Redesigning an antibody against an Arm DNA-binding domain

The target, an Arm DNA-binding domain-containing protein from Flavobacteriaceae: MLESSFGLGFFLKRPKIESKEWIVYFRITVDGIRKESSTKRKWDNTRWDQRFERAVGSKEDAKSLNFFLDSLTLKINEIKTEMMYSGKTITAEKIMDEVLG

The starting antibody Fv: VH: QVQLQQSGPELVRPGVSVKISCKGSGYNFTLYNMHWVKQSHAESLEWIGVIRLVDGSANYNQKFKDKATMTVDISSSTAYLELARLTSEDSAIYYCARSRLLRRYINYWGQGTLVTVSS VL: DIVMTQTPKFLLVSAGDKVTITCKASQSVVIIITWYQQKPGQSPKLLIYYAALQRAGVPDRFTGSGYGTDFTFTISTVQAEDLAVYFCQQGNSSPYTFGGGTKVEIK

Modelled complex:
Amino acid sequence: MLESSFGLGFFLKRPKIESKEWIVYFRITVDGIRKESSTKRKWDNTRWDQRFERAVGSKEDAKSLNFFLDSLTLKINEIKTEMMYSGKTITAEKIMDEVLG
Amino acid sequence: QVQLQQSGPELVRPGVSVKISCKGSGYNFTLYNMHWVKQSHAESLEWIGVIRLVDGSANYNQKFKDKATMTVDISSSTAYLELARLTSEDSAIYYCARSRLLRRYINYWGQGTLVTVSS
Amino acid sequence: DIVMTQTPKFLLVSAGDKVTITCKASQSVVIIITWYQQKPGQSPKLLIYYAALQRAGVPDRFTGSGYGTDFTFTISTVQAEDLAVYFCQQGNSSPYTFGGGTKVEIK
């Protein structure tokens, strides 16, 4: 049985128009191949900790973003699990298509 | 497009049974679970149970265990809810509603079937 | 059974107002909370799943947040077509249970 490596990460991307609010992105990596997409959520880049890939602080806006990232993580893991049970080849592209689709 | 088409309204006397159908179309029927939900009035929704459509295995809310029987006919893509020994307390709208296998949220509801139990 | 306490039961608001509805679970449901909209004479429709994720096609004004026992649903700028009863539902533990609903009316 061949096990695919799987990674999920969150990060901020600088907008084209300079702004304090950057865009929250996620990245799916399977066997070294990466696919990225926007969550369309905006966030203050000075209130982000890339080591934990989460918003910092205990204010409600930070907690709300972090809950959203946890929810997205659950969805992505369930998609991966469905593909494993169906016997489909797991790729970053296939997972991303299902997440976005 | 996804459709869950339920059978029409039922007007019945106390003590009889009724069987409600829910036909799924526009998607792969056996990749889903079918839930049944009772709405007694505008602000009262109760989960009756869920049946796994690929094999007919069912999990009931214990409150409805002796009232409700869920079945499926895979060949016709139709799920059924049978309600036994009806009383006025069973008068309600009954919905079928689907969730993906392995996912824990309902993503589509049927139009509902009104059951009226009259004396 | 997990009891879902939904508040308020009724809101009368003006178009453009912010609406906030809360559900409190009697024990942790992690994030397995779904929010439905039921317009008059219609079946429920999924708006938010897993506490914070929008179903495709749901307007951005509908959001959700929360974890564990305390959950909120927000309509940032309510519109006339948002007149409905809104329900939360936990799907973490059988039997799945619903909040008592919030009727939102627009002046």
């Amino acid at each position: 049985m061949l096990e695919s490596s799987f990674g999920l990460g969150f990060f901020l991307k600088r907008p084209k128009i300079e702004s304090k609010e950057w865009i929250v992105y996620f990245r799916i990596t399977v066997d070294g191949i990466r696919k990225e997409s926007s969550t369309k959520r905006k966030w203050d880049n000075t209130r982000w900790d890339q080591r934990f890939e989460r918003a910092v602080g205990s204010k409600e806006d930070a907690k709300s973003l972090n809950f959203f990232l946890d929810s997205l993580t659950l969805k992505i893991n369930e998609i991966k699990t469905e593909m494993m049970y169906s016997g489909k080849t797991i790729t970053a592209e296939k997972i991303m298509d299902e997440v976005l689709g | 497009q996804v459709q869950l088409q339920q059978s029409g309204p039922e007007l019945v006397r106390p003590g009889v049974s009724v069987k409600i159908s829910c036909k799924g179309s526009g998607y792969n029927f056996t990749l889903y679970n079918m839930h049944w939900v009772k709405q007694s009035h505008a602000e009262s929704l109760e989960w009756i149970g869920v049946i796994r459509l690929v094999d007919g295995s069912a999990n009931y809310n214990q409150k409805f265990k002796d009232k409700a029987t869920m079945t499926v006919d895979i060949s016709s893509s139709t799920a059924y809810l049978e309600l036994a020994r009806l009383t006025s307390e069973d008068s309600a709208i009954y919905y079928c509603a689907r969730s993906r296998l392995l996912r824990r949220y309902i993503n589509y509801w049927g139009q509902g079937t009104l059951v009226t139990v009259s004396s | 059974d997990i009891v879902m306490t939904q508040t308020p039961k009724f809101l009368l608001v003006s178009a453009g107002d912010k609406v906030t509805i809360t559900c409190k679970a009697s024990q942790s449901v992690v994030i397995i909370i779904t929010w439905y909209q039921q317009k008059p004479g219609q079946s429920p429709k999924l708006l938010i799943y897993y506490a914070a994720l929008q179903r495709a096609g749901v307007p951005d004004r509908f959001t959700g947040s929360g974890y564990g026992t305390d959950f909120t649903f927000t309509i940032s700028t309510v519109q006339a077509e948002d007149l409905a009863v809104y329900f939360c539902q936990q799907g973490n533990s059988s039997p799945y249970t619903f909040g008592g609903g919030t009727k939102v009316e627009i002046k």

The site is mostly helical. At one end, the target offers F67, F68, S71, L72, L74 and K75 to the light chain. Further along, its acidic E78, E82 and E98, with Y85 nearby, face the heavy chain's CDR-H3 loop. Antibody residues are labelled heavy or light and numbered sequentially along each chain; unlabelled residues are the target's. Nothing here is measured in a lab: structures and outcomes alike come from computation.

Step 1. We begin with heavy L102P, R103E and R104L. The leucine rests against E82 and Y85, heavy R103 forms salt bridges with E82 and E98, and heavy R104 with E78. The set is predicted to be strongly deleterious. No reliable pose emerges. Trading two positive charges for a negative one probably suits this acidic patch poorly, though proline could also distort the loop.

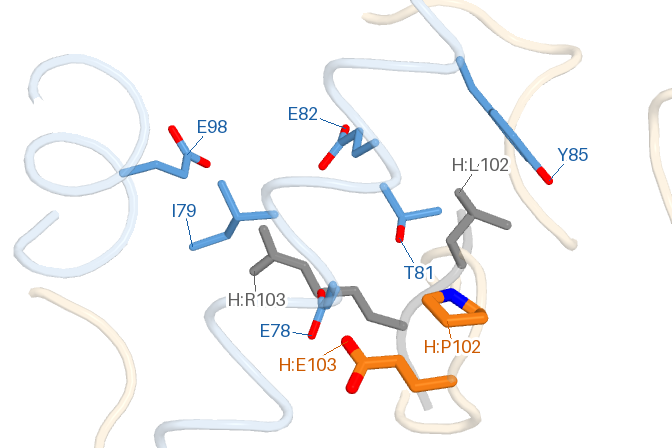
Heavy R103E and L102P near E82, Y85 and E98, with old side chains gray, new ones orange and target residues blue. Dashes in these pictures mark polar contacts in a single prediction; the text follows the consensus of the predictions, so the two can differ.

Step 2. Heavy R104F replaces the partner of E78, while light I32L alters a residue grazing L74. Together they are predicted to be highly deleterious, and the binder cannot be placed confidently. The lost salt bridge is one suspect.

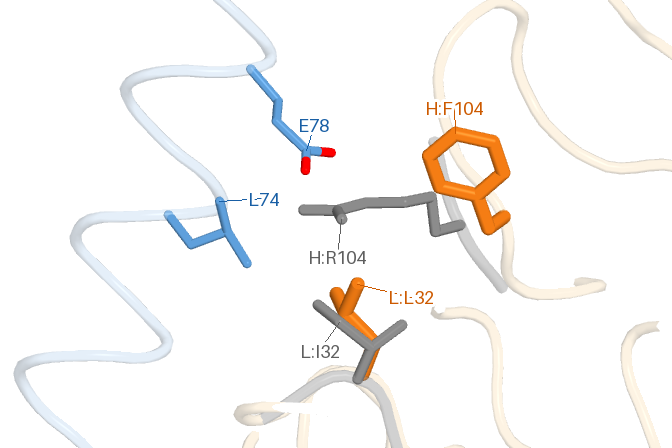
Heavy R104F and light I32L beside L74 and E78.

Step 3. Next is light Y50M. This CDR-L2 tyrosine lies against L74 and E78, hydrogen-bonds to E78, and makes a backbone hydrogen bond with S71. The predicted effect is severely deleterious, leaving no dependable pose. Methionine has neither ring nor hydroxyl, and likely cannot do both the packing and the bonding.

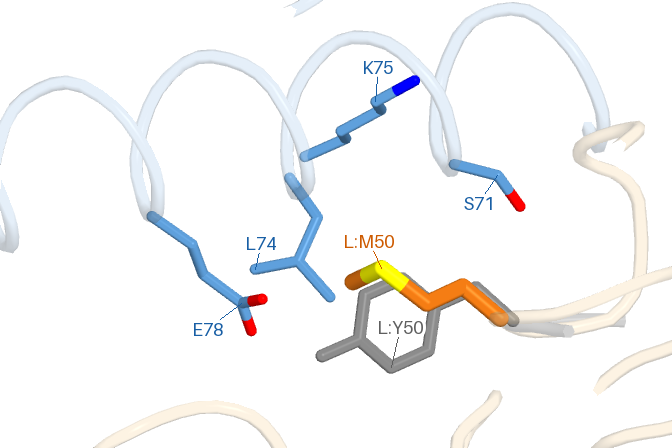
Light Y50M with S71, L74, K75 and E78.

Step 4. Now we combine light I31F, I32V and Y49S. The first isoleucine contacts S71 and L74, the second skims L74, and the tyrosine packs and hydrogen-bonds with K75. This is predicted to be strongly deleterious. With the pose uncertain, we cannot single out a cause.

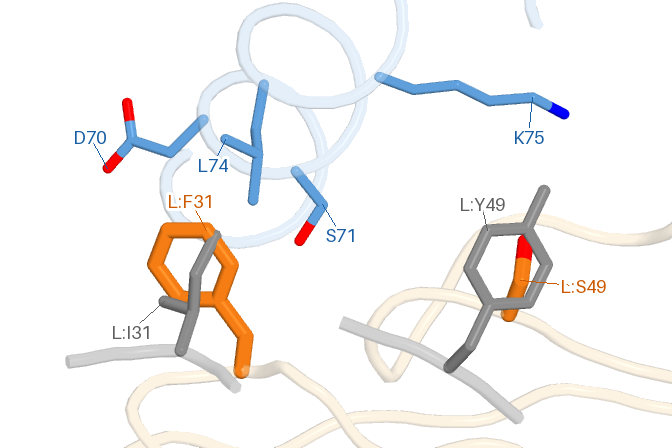
Light I31F and Y49S near S71, L74 and K75.

Step 5. Heavy L101S changes a leucine that only brushes E82. The replacement is predicted to be neutral, and we keep leucine. Serine makes the same faint contact, suggesting this side chain contributes little.

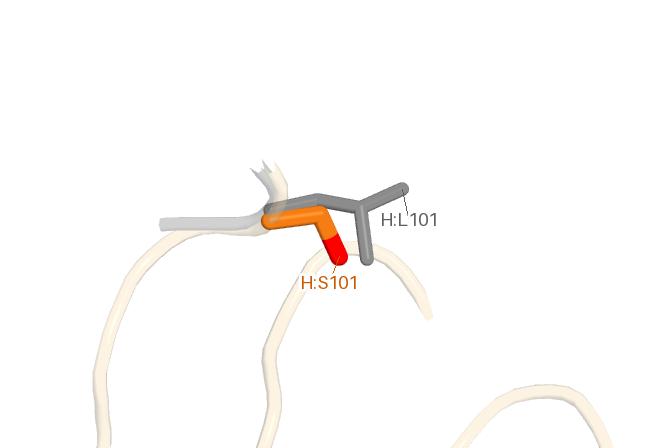
Heavy L101S, with no target residue close enough to draw.

Step 6. Heavy R104Y, alone, replaces the arginine paired with E78. The prediction is strongly deleterious, with no credible pose. Lost charge or an awkward ring could explain it, and either might also apply in step 2.

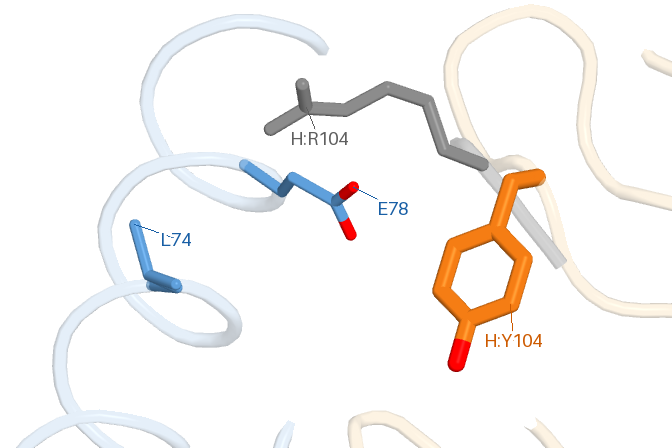
Heavy R104Y beside L74 and E78.

Step 7. Heavy R100L comes with heavy I106L and light V30I. Only the arginine has steady contacts, leaning on E82 and forming salt bridges with E82 and E98. The trio is predicted to be very deleterious. The pose is unresolved, perhaps through lost charge, although the other two could disturb their loops.

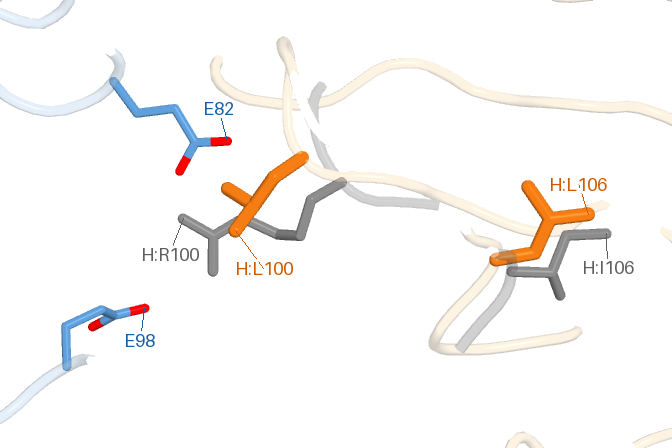
Heavy R100L and I106L, shown with E82 and E98.

Step 8. Here we make heavy R100K, light I31V and light Y50S. The old residues engage E82 and E98; S71 and L74; and S71, L74 and E78, respectively. A large deleterious effect is predicted, without a trustworthy pose. Given step 3, losing the tyrosine may be enough.

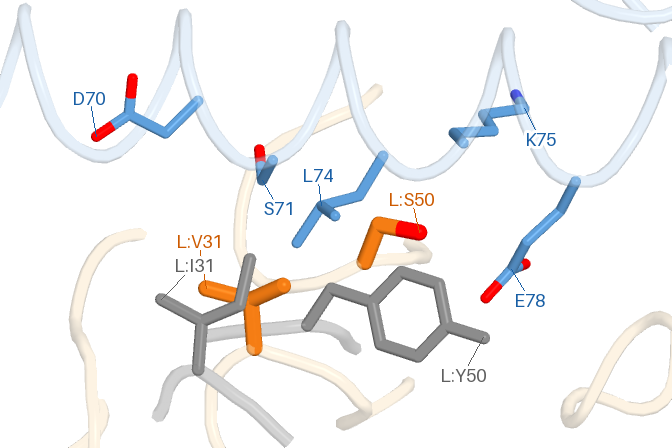
Light Y50S and I31V near S71, L74 and E78.

Step 9. Heavy R103K changes a partner of E82 and E98, and light Y50R changes the tyrosine on S71, L74 and E78. The pair is predicted to be strongly deleterious. No pose is convincing despite the added positive charge, so charge alone seems insufficient.

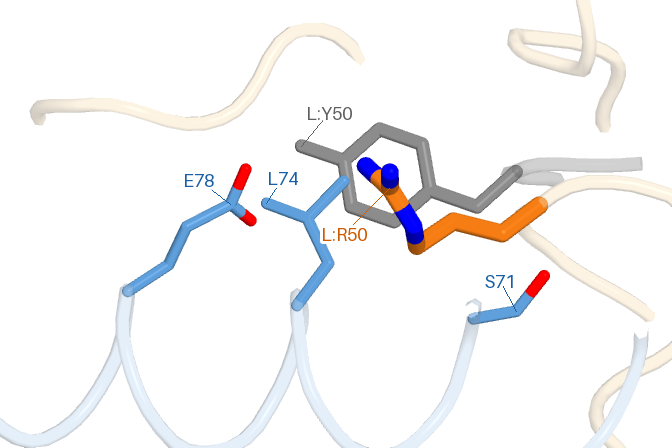
Light Y50R with S71, L74 and E78.

Step 10. Heavy L102I reshapes the residue against E82 and Y85, while light R55A removes an arginine with no steady contact. This is predicted to be beneficial, and both carry forward. Isoleucine also reaches T81, and heavy R103 now packs against E82. Earlier branching may fit the helix better, though the alanine, still out of contact, could share the credit.

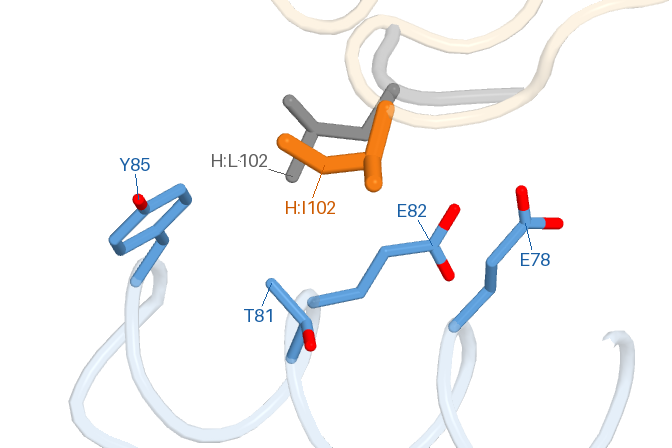
Heavy L102I among E78, T81, E82 and Y85.

Step 11. Heavy R100S replaces an arginine bridging E82 and E98. Against the best design so far, it is predicted to be deleterious. Serine hydrogen-bonds to E82 and neighbors gain contacts, but in this setting those apparently do not repay two salt bridges.

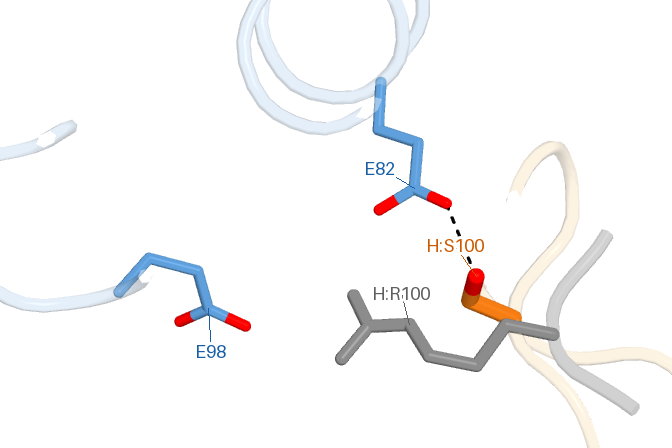
Heavy R100S with E82 and E98.

Step 12. Light L53M alters the leucine nestled among F68, S71, L72 and K75. The predicted outcome is deleterious. Methionine touches the same four residues, so contacts do not explain it; its greater flexibility may be a cost.

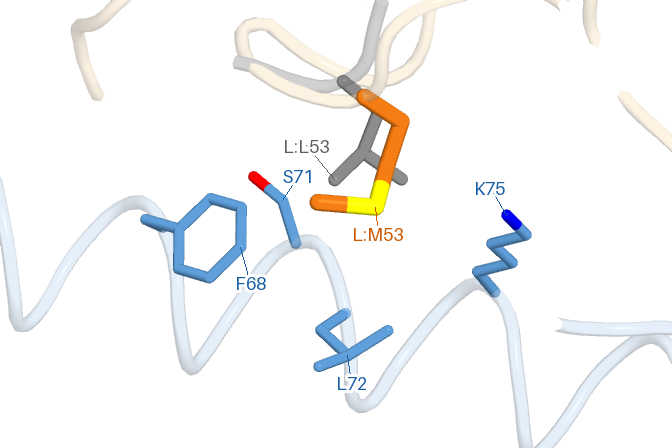
Light L53M among F68, S71, L72 and K75.

Step 13. Light I31V shortens the side chain lying on S71 and L74. It is predicted to be neutral and is not adopted. Valine only skims both, while light Y50 gains packing on K75, possibly compensating.

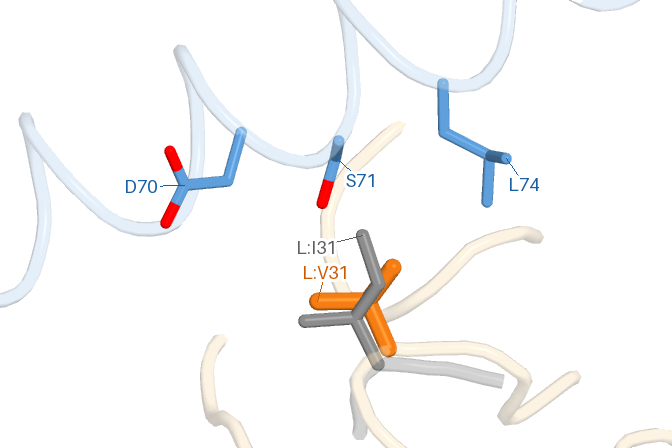
Light I31V near D70, S71 and L74.

Step 14. Light I31L changes the branching of that same isoleucine on S71 and L74. This one is predicted to be beneficial and joins the best design so far. Leucine keeps both contacts and adds D70, probably because its bulk sits further from the backbone.

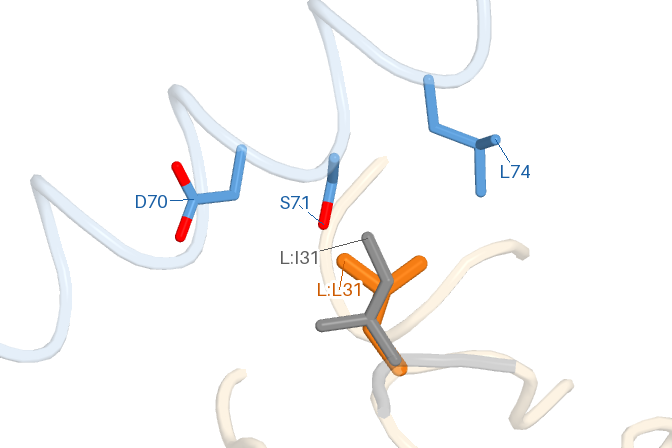
Light I31L near D70, S71 and L74.

Step 15. Light Y49W and A52V enlarge the tyrosine bonded to K75 and the alanine against F68. The combination is predicted to be strongly deleterious. Tryptophan still packs on K75 and valine adds F67, but hydrogen bonds to K75 and from light S65 to S64 disappear. Extra bulk may unseat the light chain.

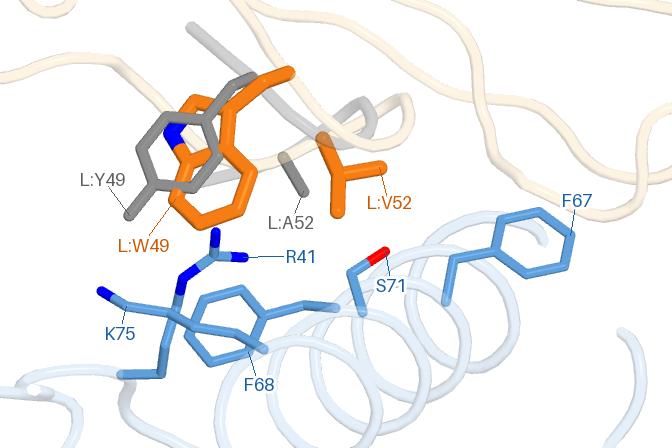
Light A52V and Y49W with F67, F68 and K75.

Step 16. We apply heavy A58V, heavy R100G and light Y49T. The alanine has no steady contact, the arginine now bridges only E82, and the tyrosine packs and bonds with K75. The set is predicted to be beneficial, and all three are kept. Glycine barely reaches E82, and valine and threonine make no steady contact. Light L31 leaves L74, light A52 leaves F68, and light S65 loses S64. But heavy L101 gains a backbone hydrogen bond with E82, heavy I102 reaches E78, and heavy L31 meets S86. Glycine might let CDR-H3 settle in a way serine did not, though no replacement is isolated here.

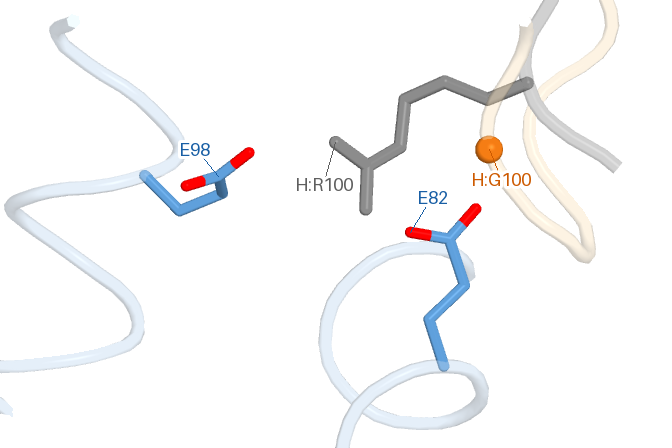
Heavy R100G with E82 and E98.

Step 17. Heavy R103H accompanies light L31G. The arginine packs on I79, E82 and E98, forms salt bridges with both glutamates, and has a backbone hydrogen bond with E82; the leucine covers D70 and S71. The result is predicted to be severely deleterious. Histidine just grazes E82, glycine loses contact, and the pose shifts, bringing heavy R52 to E82 and heavy D55 to Y85. Both halves of the interface probably lose an anchor.

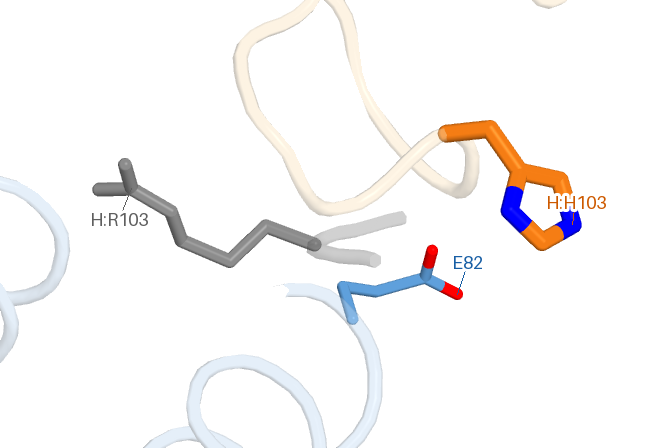
Heavy R103H near E82, with the old binder laid onto the new pose.

Step 18. Light G91S changes a CDR-L3 glycine without steady target contact. It is predicted to be beneficial, and we keep it. Serine makes no steady contact either, but light I32 now packs on L74, while heavy R104 loses its salt bridge with E78. The benefit is presumably indirect, perhaps from steadying nearby loops.

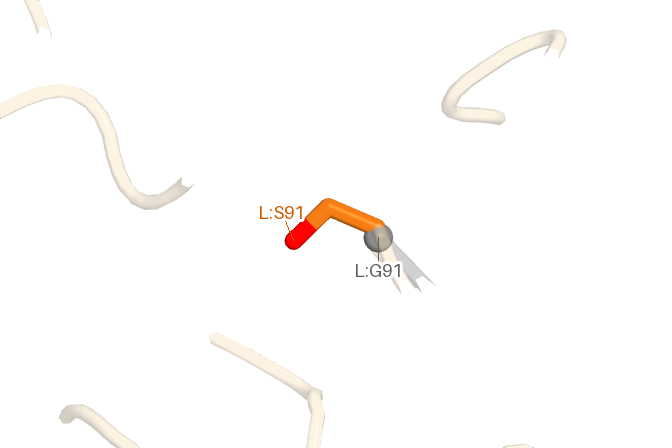
Light G91S, with no target residue close enough to draw.

That gives the best design overall, carrying heavy A58V, R100G and L102I with light I31L, Y49T, R55A and G91S. Its modelled interface is confident, and it is predicted to be far better than the start.

The final sequence: VH: QVQLQQSGPELVRPGVSVKISCKGSGYNFTLYNMHWVKQSHAESLEWIGVIRLVDGSVNYNQKFKDKATMTVDISSSTAYLELARLTSEDSAIYYCARSGLIRRYINYWGQGTLVTVSS VL: DIVMTQTPKFLLVSAGDKVTITCKASQSVVLIITWYQQKPGQSPKLLITYAALQAAGVPDRFTGSGYGTDFTFTISTVQAEDLAVYFCQQSNSSPYTFGGGTKVEIK

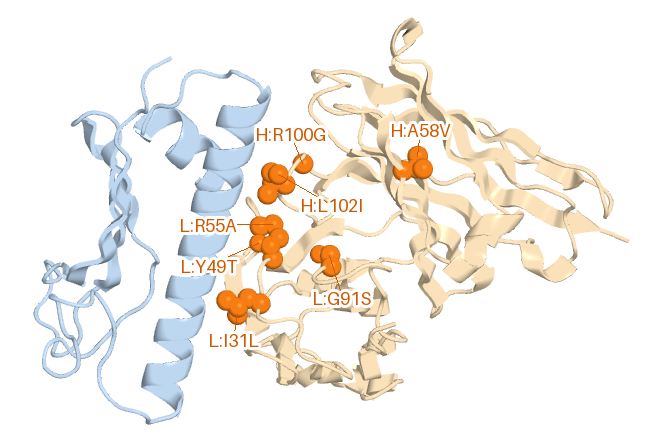
The final complex, target pale blue and binder pale orange, with side chains that differ from the start as orange spheres.

So what does this target want? At the acidic end, the predictions favor arginine at heavy 103 for E82 and E98, isoleucine at heavy 102 across E78, T81, E82 and Y85, and backbone hydrogen bonds from CDR-H3 to E82. Along the rest of the site, they favor tyrosine at light 50 for packing and hydrogen bonding, leucine at light 53 between F68 and K75, and leucine at light 31 over D70 and S71. Light Y67 on F67 persists, though it is never varied.

The predictions argue against replacing light Y50, putting methionine at light 53, enlarging light 49 and 52 together, or placing a ring at heavy 104, even though that arginine's salt bridge is finally absent. Heavy R103 also seems best left alone, although it is only changed in combination. Heavy 100 depends on side chain or context: serine alone is disfavored, while glycine is favored alongside its companion replacements.